The target is a Rap1a immunity protein domain-containing protein from Nitrosococcus, and the binder is a nanobody; each chain is numbered sequentially from its first residue as shown.

Target: MANHKFKTLTLGLWLYLLLPQIAWSDFQNGNQLLKNCTAKNDIQAKAYCIGYVAAIADVLGVGDREIGGWYACLPSHATQGDVVEIAVNWLKKHPSVRGEGASDIAAHALAKAFPCTPTP

Starting nanobody, the first parent sequence: QVQLVESGGGLVQTGDSLRLSCAASGRTSSIIIMGWFRQAPGKERELVAAIEWSVGDTYYADFAKGRFTISRDNAKNMLYLRMSSLKPEDTAVYYCAAKERYRNIVPPEEYDYWGQGTQVTVSS

Co-folded model of the target and the binder:
């Protein structure tokens, strides 16, 4: 009796653990973002870059929102070009993080460029 | 579900050096900032130093600049604080702390996880 209850309970727990655990990840990583943002003869790649980074900046610009734990306080006149340049320079400076999701990387870059509080 | 365990505290003399260690375990992938805080008797807990876990950028309180060095080992999930030129006013319980958000790194209430602390006592 105890083994049947244990097997039934552990089988239910095992079955729950065997369900596919879909880990959501970004549609692109930092390598892909950098490639799109620095494409010279590809208008579609550049448009994807600008739209991607601008959307991240829009979310962060609300003030109470964060992406990947990163908050930023963008100035009201920051341009799409400004935020793309910040993201690109960050990716160039930190090759070791390029394998990470592009949203966290862009948010990190913007948080460093536009901190919400003075850092010591 | 992050656990932080400090070690390396003790009794030392003015002018001595000491290295604190903090082992992080559990679900550490969400950590963005780690830091050291200290609390002397009758005083508020205050930031000593902090480090961005991924890129290694560091931040120091004014009293720590030039004397203390924060560092980390991502592969071992270890945080360190090397303290040199220790003074009696450095006497405190030192805490390892971690946070999942980069908004304000100074206030202790912004940190999500804490160790139990290690005592550092600096005699005259």
């Amino acid at each position: 009796m105890a083994n049947h209850k244990f097997k039934t309970l552990t089988l239910g727990l095992w079955l729950y653990l065997l369900l596919p655990q879909i880990a959501w990840s970004d549609f692109q990583n930092g390598n892909q973002l950098l490639k799109n943002c620095t494409a010279k003869n590809d208008i579609q790649a550049k448009a994807y870059c600008i739209g991607y980074v601008a959307a991240i900046a829009d979310v962060l610009g609300v003030g109470d929102r964060e992406i990947g734990g990163w908050y930023a306080c963008l100035p009201s006149h920051a341009t799409q070009g400004d935020v793309v340049e910040i993201a690109v320079n960050w990716l160039k400076k930190h090759p070791s993080v390029r394998g990470e999701g592009a949203s966290d990387i862009a948010a990190h870059a913007l948080a460093k460029a536009f901190p919400c509080t003075p850092t010591p | 579900q992050v656990q932080l365990v400090e070690s390396g505290g003790g009794l030392v003399q003015t002018g001595d050096s000491l290295r604190l260690s903090c082992a992080a375990s559990g679900r550490t992938s969400s950590i963005i900032i780690m830091g050291w805080f200290r609390q002397a008797p009758g005083k508020e807990r205050e930031l000593v130093a902090a480090i961005e876990w991924s890129v290694g950028d560091t931040y120091y309180a004014d009293f720590a600049k030039g004397r203390f060095t924060i560092s980390r080992d991502n592969a071992k999930n270890m945080l360190y604080l090397r303290m040199s030129s220790l003074k009696p006013e450095d006497t405190a319980v030192y805490y390892c702390a971690a946070k999942e958000r980069y908004r304000n790194i100074v206030p202790p209430e912004e940190y999500d996880y804490w160790g139990q602390g290690t005592q550092v006592t600096v005699s005259s």

Every structure and every outcome described here was computed; the changes in binding are predictions, and none was tested at the bench.

The first design carried three substitutions, V55Y and Y59R in the nanobody's CDR2 and R101Y in its CDR3, and was predicted to impair binding greatly. In the parent sequence, Val55 rested against the target's Trp90, His94 and His108. Tyr59 hydrogen-bonded to the target's Lys112 and lay against Thr119 and Pro120, while Arg101 covered the target's Tyr71. The model could not place the three new side chains reliably, so no new contacts could be read. Arginine was probably a poor substitute at position 59, since it and Lys112 are both positively charged. The parent sequence stayed as it was.

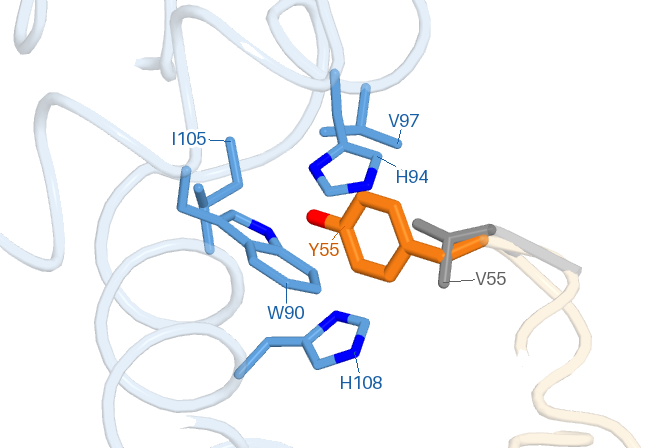
V55Y is laid onto the earlier design's pose, with the old side chain in gray, the new one in orange and the target's Trp90, His94, Val97, Ile105 and His108 in blue. Here and below, any dashes link polar atoms that lie close in one sampled model; the text follows the consensus of the predictions, so the two can differ.

The second design paired V55Y in CDR2 with E110Y, near the end of CDR3, and was also predicted to impair binding greatly. Val55 had the contacts just described, whereas the nanobody's Glu110 had no lasting contact with the target. Neither tyrosine was placed with confidence. The contacts do not explain the result, and the two substitutions cannot be separated. Neither was kept.

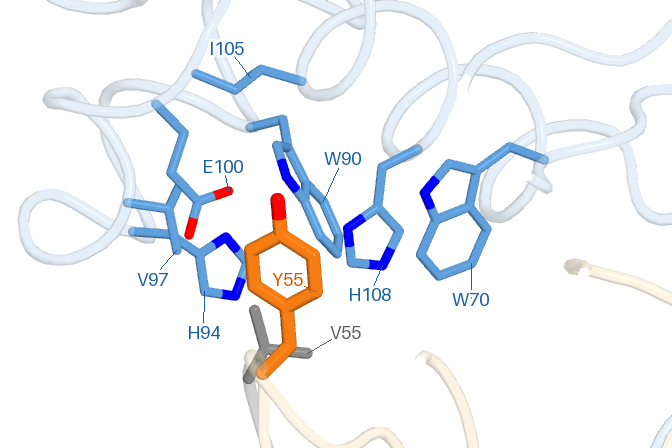
V55Y is laid onto the earlier design's pose, near the target's Trp70, Trp90, His94, Val97, Glu100, Ile105 and His108.

Next came S54K and V55Y in CDR2 with R101Y in CDR3, a combination predicted to improve binding greatly. Ser54 had only grazed the target's His108; Lys54 formed salt bridges with the target's Glu100 and Asp104, a natural match of positive with negative charge. Tyr55 kept contact with Trp90 and His108, added Trp70, Val97 and Ile105, and hydrogen-bonded to Asp104. Tyr101 still touched the target's Tyr71 and now reached Glu66 and Gly69 as well. Elsewhere, the nanobody's Glu52 gained contact with Trp70 and His108 but no longer lay against Lys112. The three changes arrived together, so none can take the credit alone. All three were carried into the new parent sequence.

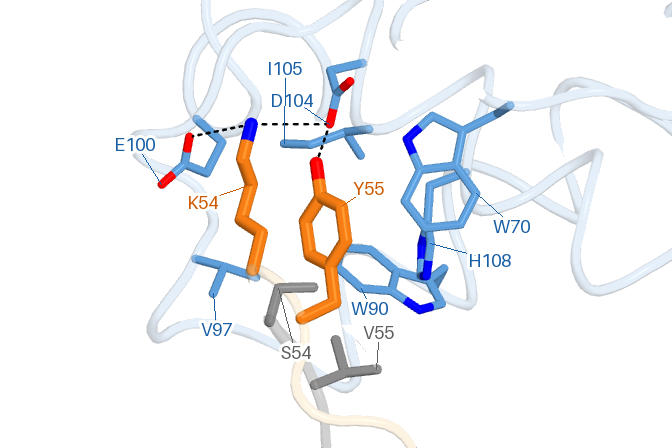
V55Y and S54K are shown with the target's Trp70, Trp90, Val97, Glu100, Asp104, Ile105 and His108.

V106D and E110Y, both in CDR3, were then combined, and binding was predicted to stay about the same. Val106 had touched the target's Pro120, a contact that Asp106 did not keep. Tyr110 hydrogen-bonded to the backbone of the target's Thr117 and lay against Pro118, where Glu110 had made no lasting contact. Meanwhile, Tyr59 let go of Thr119 and Pro120, and Arg103 lost its backbone hydrogen bond to Thr117. These gains and losses may have offset one another. The parent sequence was unchanged.

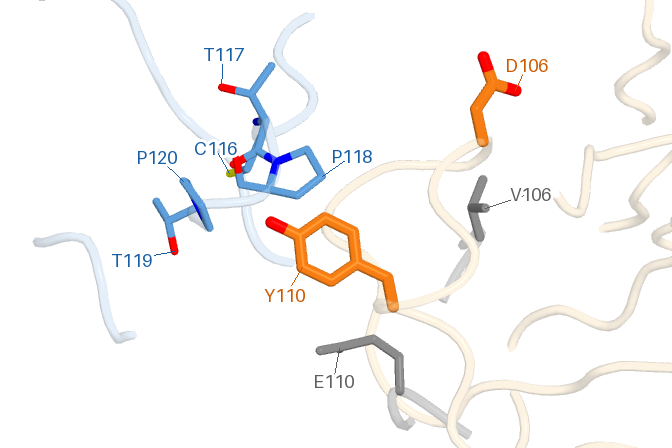
E110Y and V106D are shown with the target's Cys116, Thr117, Pro118, Thr119 and Pro120.

A design with I33A in CDR1, Y59R in CDR2 and E110Y in CDR3 was predicted to impair binding greatly. Neither Ile33 nor Glu110 had held a lasting contact in the parent sequence, but Tyr59 had bonded to Lys112 and covered Thr119 and Pro120. The model gave no dependable position for any of the three replacements. Losing the tyrosine's contacts may have contributed, though this design alone could not show it. None of the substitutions was kept.

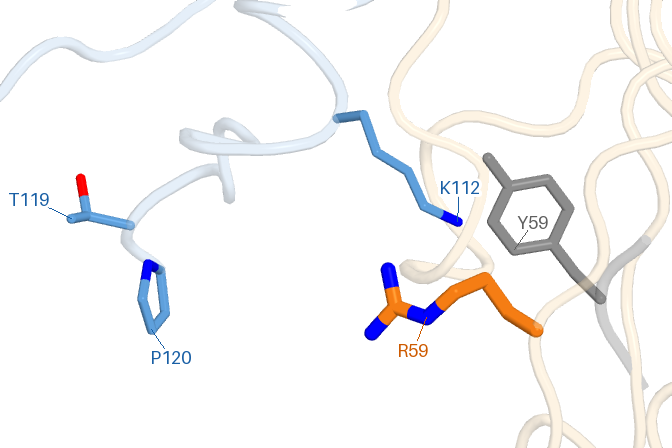
Y59R is shown with the target's Lys112, Thr119 and Pro120.

Y59R and E110Y were also combined without the CDR1 change, and this design too was predicted to impair binding greatly. Here the new side chains could be placed, but neither Arg59 nor Tyr110 held on to the target. The hydrogen bond and packing of Tyr59 were gone. Nearby, Tyr102 gained contact with Lys112 but lost its backbone pairing with the target's Tyr71, and Arg103 lost its backbone bond to Thr117. The likely repulsion between Arg59 and Lys112 fits the missing contact. The parent sequence stood.

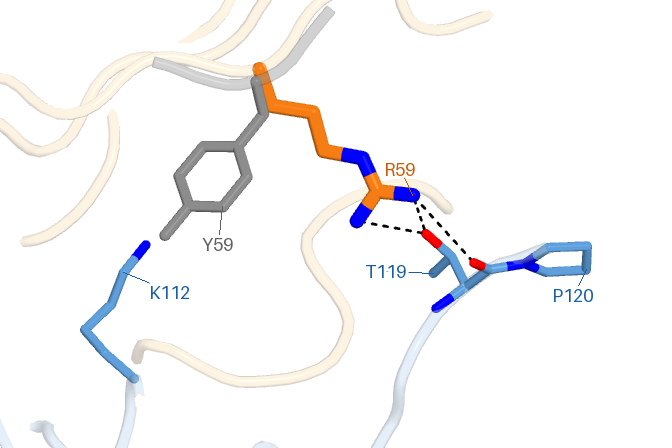
Y59R is shown with the target's Lys112, Thr119 and Pro120.

Y55V and Y101R, which restored the starting residues at those positions, were joined by P107K in CDR3. The design was predicted to impair binding greatly. Tyr55 had been surrounded by Trp70, Trp90, Val97, Ile105 and His108 and bonded to Asp104; Tyr101 had covered Glu66, Gly69 and Tyr71. Pro107 had no lasting contact to lose. None of the replacements was placed with confidence. Valine is smaller than tyrosine and has no polar group, so it probably could not replace all that Tyr55 provided. Nothing was carried forward.

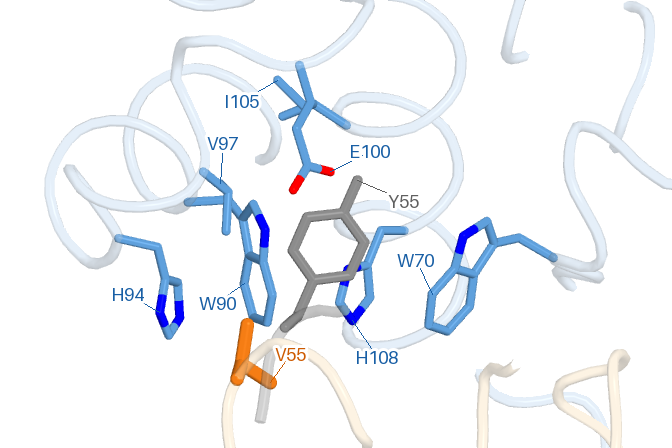
Y55V is shown with the target's Trp70, Trp90, His94, Val97, Glu100, Ile105 and His108.

Another triple, Y59A in CDR2 with Y101N and R103I in CDR3, was predicted to impair binding greatly. It altered the Tyr59 contacts with Lys112, Thr119 and Pro120 and the Tyr101 contacts with Glu66, Gly69 and Tyr71. It also replaced Arg103, which had formed a salt bridge with the target's Asp64, hydrogen-bonded to Tyr71 and lain against it, and bonded through its backbone to Thr117. No new side chain had a trustworthy position. Isoleucine has no charge with which to answer Asp64, one plausible part of the loss. The parent sequence was retained.

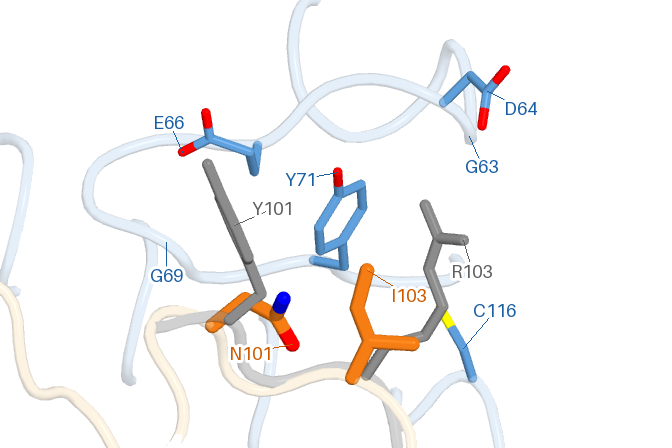
R103I and Y101N are laid onto the earlier design's pose, near the target's Gly63, Asp64, Glu66, Gly69, Tyr71 and Cys116.

Y55R in CDR2 and E100K in CDR3 were tried together and predicted to impair binding greatly. Tyr55 sat among the target's two tryptophans, Val97, Ile105 and His108, while the nanobody's own Glu100 only brushed the target's Gly69. The model was unsure where either new side chain belonged. Arginine lacks the aromatic ring that suited this largely nonpolar, aromatic setting, which may have mattered. Both substitutions were dropped.

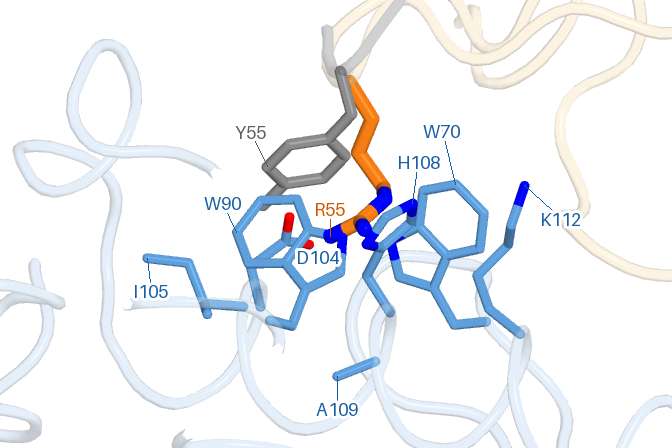
Y55R is laid onto the earlier design's pose, near the target's Trp70, Trp90, Asp104, Ile105, His108, Ala109 and Lys112.

Two leucines in CDR2, Y55L and Y59L, were likewise predicted to impair binding greatly. This time the new contacts were visible. Leu55 touched Trp90, His94 and His108, but lost Trp70, Val97, Ile105 and the hydrogen bond to Asp104. Leu59 still lay against Thr119 and Pro120, without the hydrogen bond to Lys112. Lys54 also lost its salt bridge with Asp104. Leucine's inability to hydrogen-bond through its side chain probably contributed at both positions. The parent sequence did not change.

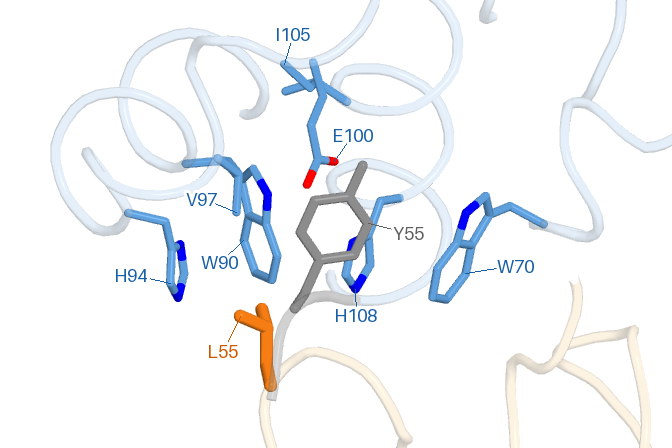
Y55L is shown with the target's Trp70, Trp90, His94, Val97, Glu100, Ile105 and His108.

Y59R returned alongside V106D and E110Y, and the trio was predicted to impair binding, plainly but less severely than many earlier designs. None of the three new side chains made a lasting contact with the target. Tyr102 gained a hydrogen bond to Lys112 but lost its backbone pairing with Tyr71, while Arg103 again lost its backbone bond to Thr117. Compared with the earlier design carrying only Y59R and E110Y, adding V106D softened the predicted loss, although no contact explains how. The parent sequence remained in place.

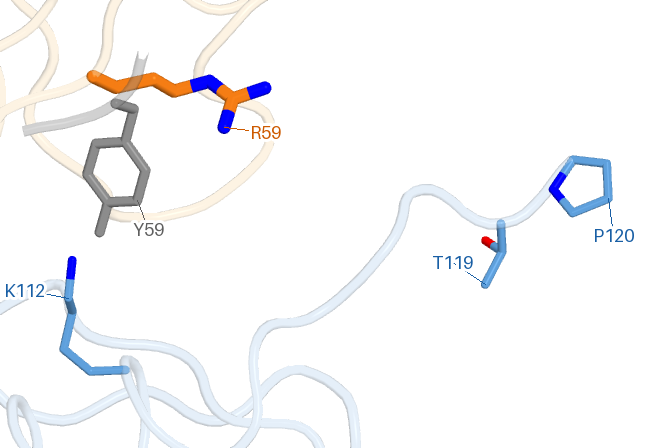
Y59R is shown with the target's Lys112, Thr119 and Pro120.

In CDR3, Y102W and N104L were predicted to impair binding greatly. Tyr102 had paired through its backbone with the target's Gly69 and Tyr71, its side chain resting on Trp70 and Ala111. Asn104 had hydrogen-bonded to Thr117 and lain against it. Neither replacement was positioned with confidence. Leucine could not supply the asparagine's polar interaction, a likely cost, but the effect of the larger tryptophan could not be separated from it. Neither change was adopted.

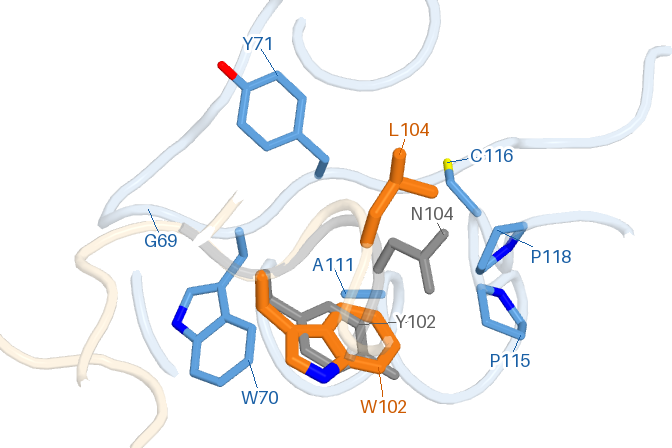
Y102W and N104L are shown with the target's Gly69, Trp70, Tyr71, Ala111, Pro115, Cys116 and Pro118.

I32R in CDR1, K54G in CDR2 and Y102F in CDR3 formed a design predicted to impair binding greatly. Ile32 had rested on Gly69 and Trp70, Lys54 had bridged to Glu100 and Asp104, and Tyr102 had held its place over Trp70 and Ala111. All three replacements lacked a reliable pose. Glycine has no charged side chain to meet the two target acids, probably a real loss, though its share could not be isolated. The parent sequence was kept.

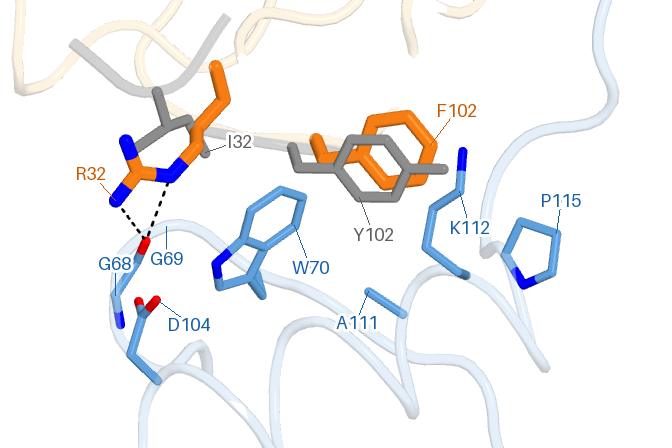
Y102F and I32R are shown with the target's Gly68, Gly69, Trp70, Asp104, Ala111, Lys112 and Pro115.

Y55I in CDR2 and Y101P in CDR3 removed two tyrosines at once, and the design was predicted to impair binding greatly. At stake were the Tyr55 contacts with Trp70, Trp90, Val97, Ile105, His108 and Asp104, and those of Tyr101 with Glu66, Gly69 and Tyr71. No confident placement emerged for either new residue. Isoleucine is greasy but not aromatic and cannot hydrogen-bond through its side chain, so it was probably an incomplete substitute. Neither substitution advanced.

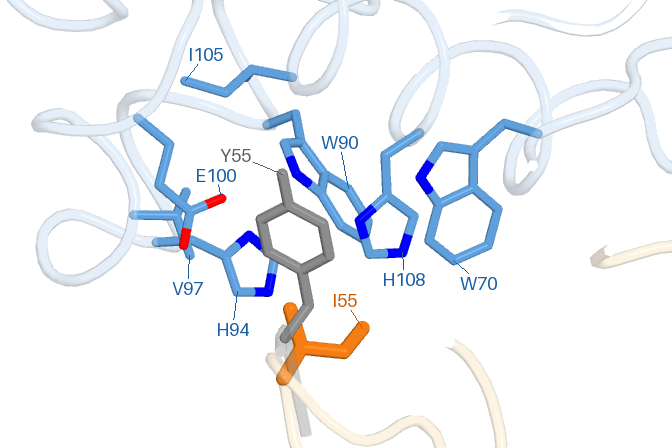
Y55I is shown with the target's Trp70, Trp90, His94, Val97, Glu100, Ile105 and His108.

D57N in CDR2 was combined with R103K and N104Y in CDR3, and the result was predicted to impair binding greatly. Asp57 had formed a salt bridge with the target's Lys112, Arg103 had engaged Asp64, Tyr71 and Thr117, and Asn104 had bonded to Thr117. The new side chains could not be located dependably. Asparagine is neutral, so the charge pairing with Lys112 was necessarily lost, and this may have hurt. R103K kept the positive charge, but its own effect was hidden within the trio. The parent sequence held.

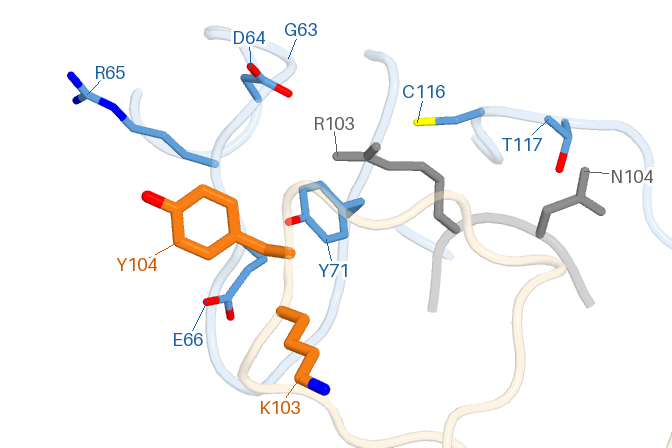
N104Y and R103K are laid onto the earlier design's pose, near the target's Gly63, Asp64, Arg65, Glu66, Tyr71, Cys116 and Thr117.

Y55N and E100T, in CDR2 and CDR3, were predicted to impair binding greatly. Asn55 took the place of the tyrosine held among Trp70, Trp90, Val97, Ile105 and His108, and Thr100 replaced a glutamate that scarcely met Gly69. Neither received a confident position. Asparagine is polar but small and not aromatic, so it probably could not fill the tyrosine's role. Both changes were set aside.

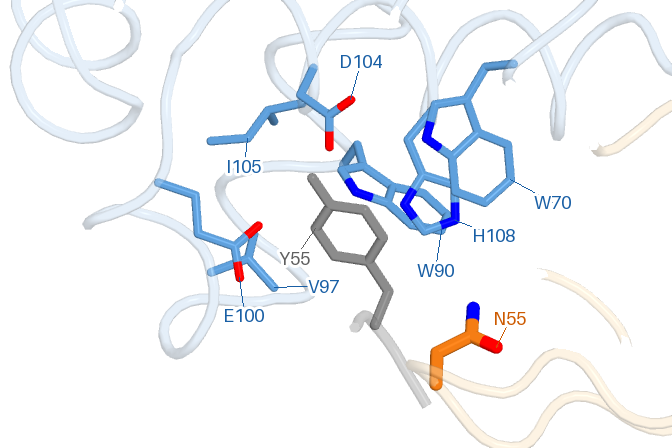
Y55N is shown with the target's Trp70, Trp90, Val97, Glu100, Asp104, Ile105 and His108.

I33A in CDR1 and E110Y in CDR3 were predicted to improve binding. Position 33 made no lasting contact before or after. Tyr110 hydrogen-bonded to the backbone of Thr117 and lay against Thr117 and Pro118, a surface that Glu110 had not used. Arg103 gained backbone pairing with the target's Cys116, and Tyr55 reached Glu100. In exchange, Glu52 lost Trp70, and Tyr59 lost Thr119 and Pro120. Tyrosine's ability to combine packing with a hydrogen bond probably helped, though I33A came with it. This pair also showed that Y59R was harmful in the earlier trio, which differed only by that substitution. Ala33 and Tyr110 entered the new parent sequence.

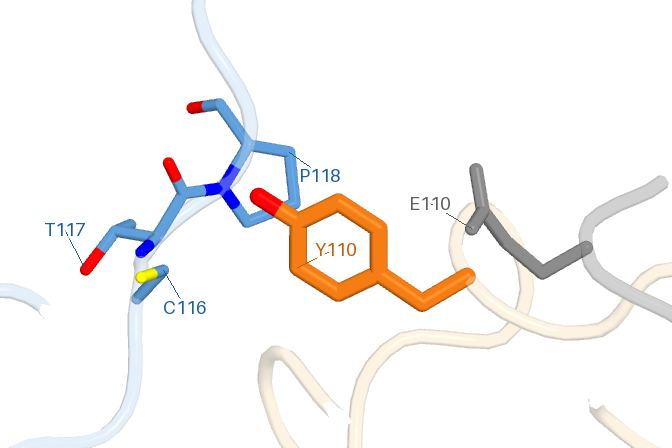
E110Y is shown with the target's Cys116, Thr117 and Pro118.

Y59R and V106D were added to that sequence and predicted to improve binding. Tyr59 had by then kept only its hydrogen bond to Lys112, and Arg59 lost it; position 106 had no lasting contact before or after. Glu52 regained contact with Lys112. That gain seems small beside the result, which the contacts do not fully explain. Earlier designs narrowed the matter: without V106D, the same set of changes was predicted to be far worse than its parent, and with Ile33 in place of Ala33 it was also predicted to be worse. Arg59 therefore appeared to depend on both Asp106 and Ala33. Both new substitutions were carried forward.

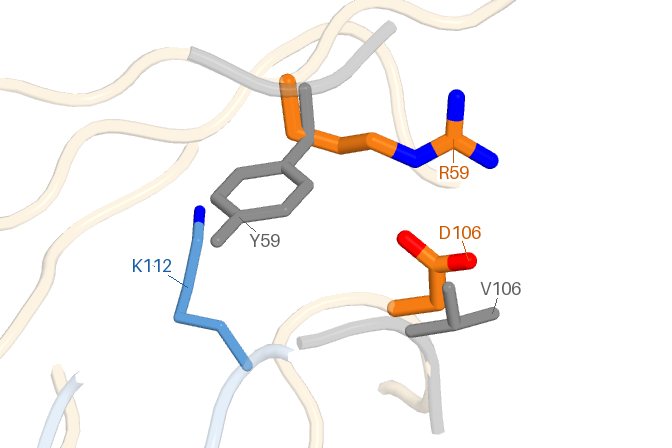
Y59R and V106D are shown with the target's Lys112.

This was the best design overall, predicted to bind far better than the starting nanobody. It carried I33A, S54K, V55Y, Y59R, R101Y, V106D and E110Y: QVQLVESGGGLVQTGDSLRLSCAASGRTSSIIAMGWFRQAPGKERELVAAIEWKYGDTRYADFAKGRFTISRDNAKNMLYLRMSSLKPEDTAVYYCAAKEYYRNIDPPEYYDYWGQGTQVTVSS

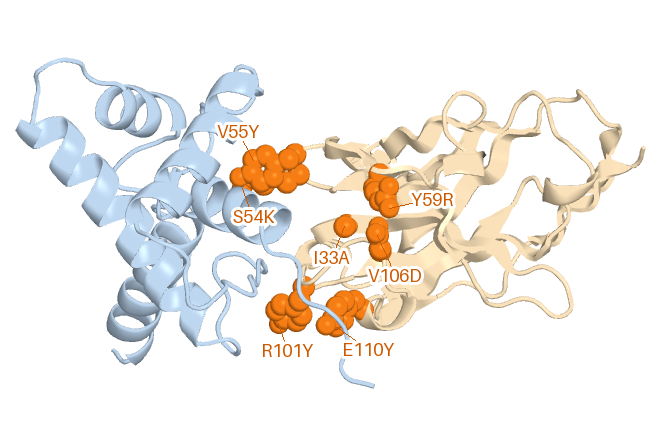
The whole complex is shown with the target in pale blue, the binder in pale orange and the side chains that differ from the start as orange spheres.

For this target, the predictions favored a nanobody with tyrosine at position 55, set among Trp70, Trp90, Val97, Ile105 and His108 and bonded to Asp104. Valine, leucine, isoleucine, arginine and asparagine there all appeared in designs predicted to be much weaker, though always with another change. Tyr55 was not sufficient by itself: it appeared in two poor designs that lacked Lys54. A positive side chain at position 54 suited the target's Glu100 and Asp104, while acids at 52 and 57 suited Lys112.

In CDR3, the predictions favored tyrosine at 101 and 102, arginine at 103 and asparagine at 104, along the stretch from Glu66 to Tyr71 and near Pro115 to Thr117. Replacements at these positions fared badly, but only in combinations, so their separate costs remain uncertain. The same doubt applies to replacing Ile32, which rested on Gly69 and Trp70. Tyrosine at 110 could add contact with Thr117 and Pro118, but only in some sequence contexts.

The clearest warning concerned position 59. Arginine there was best avoided unless Asp106 and Ala33 were also present, and even then it made no lasting contact of its own. More broadly, the predictions favored keeping the aromatic and charged contacts together, and testing substitutions singly wherever a combination had left their effects entangled.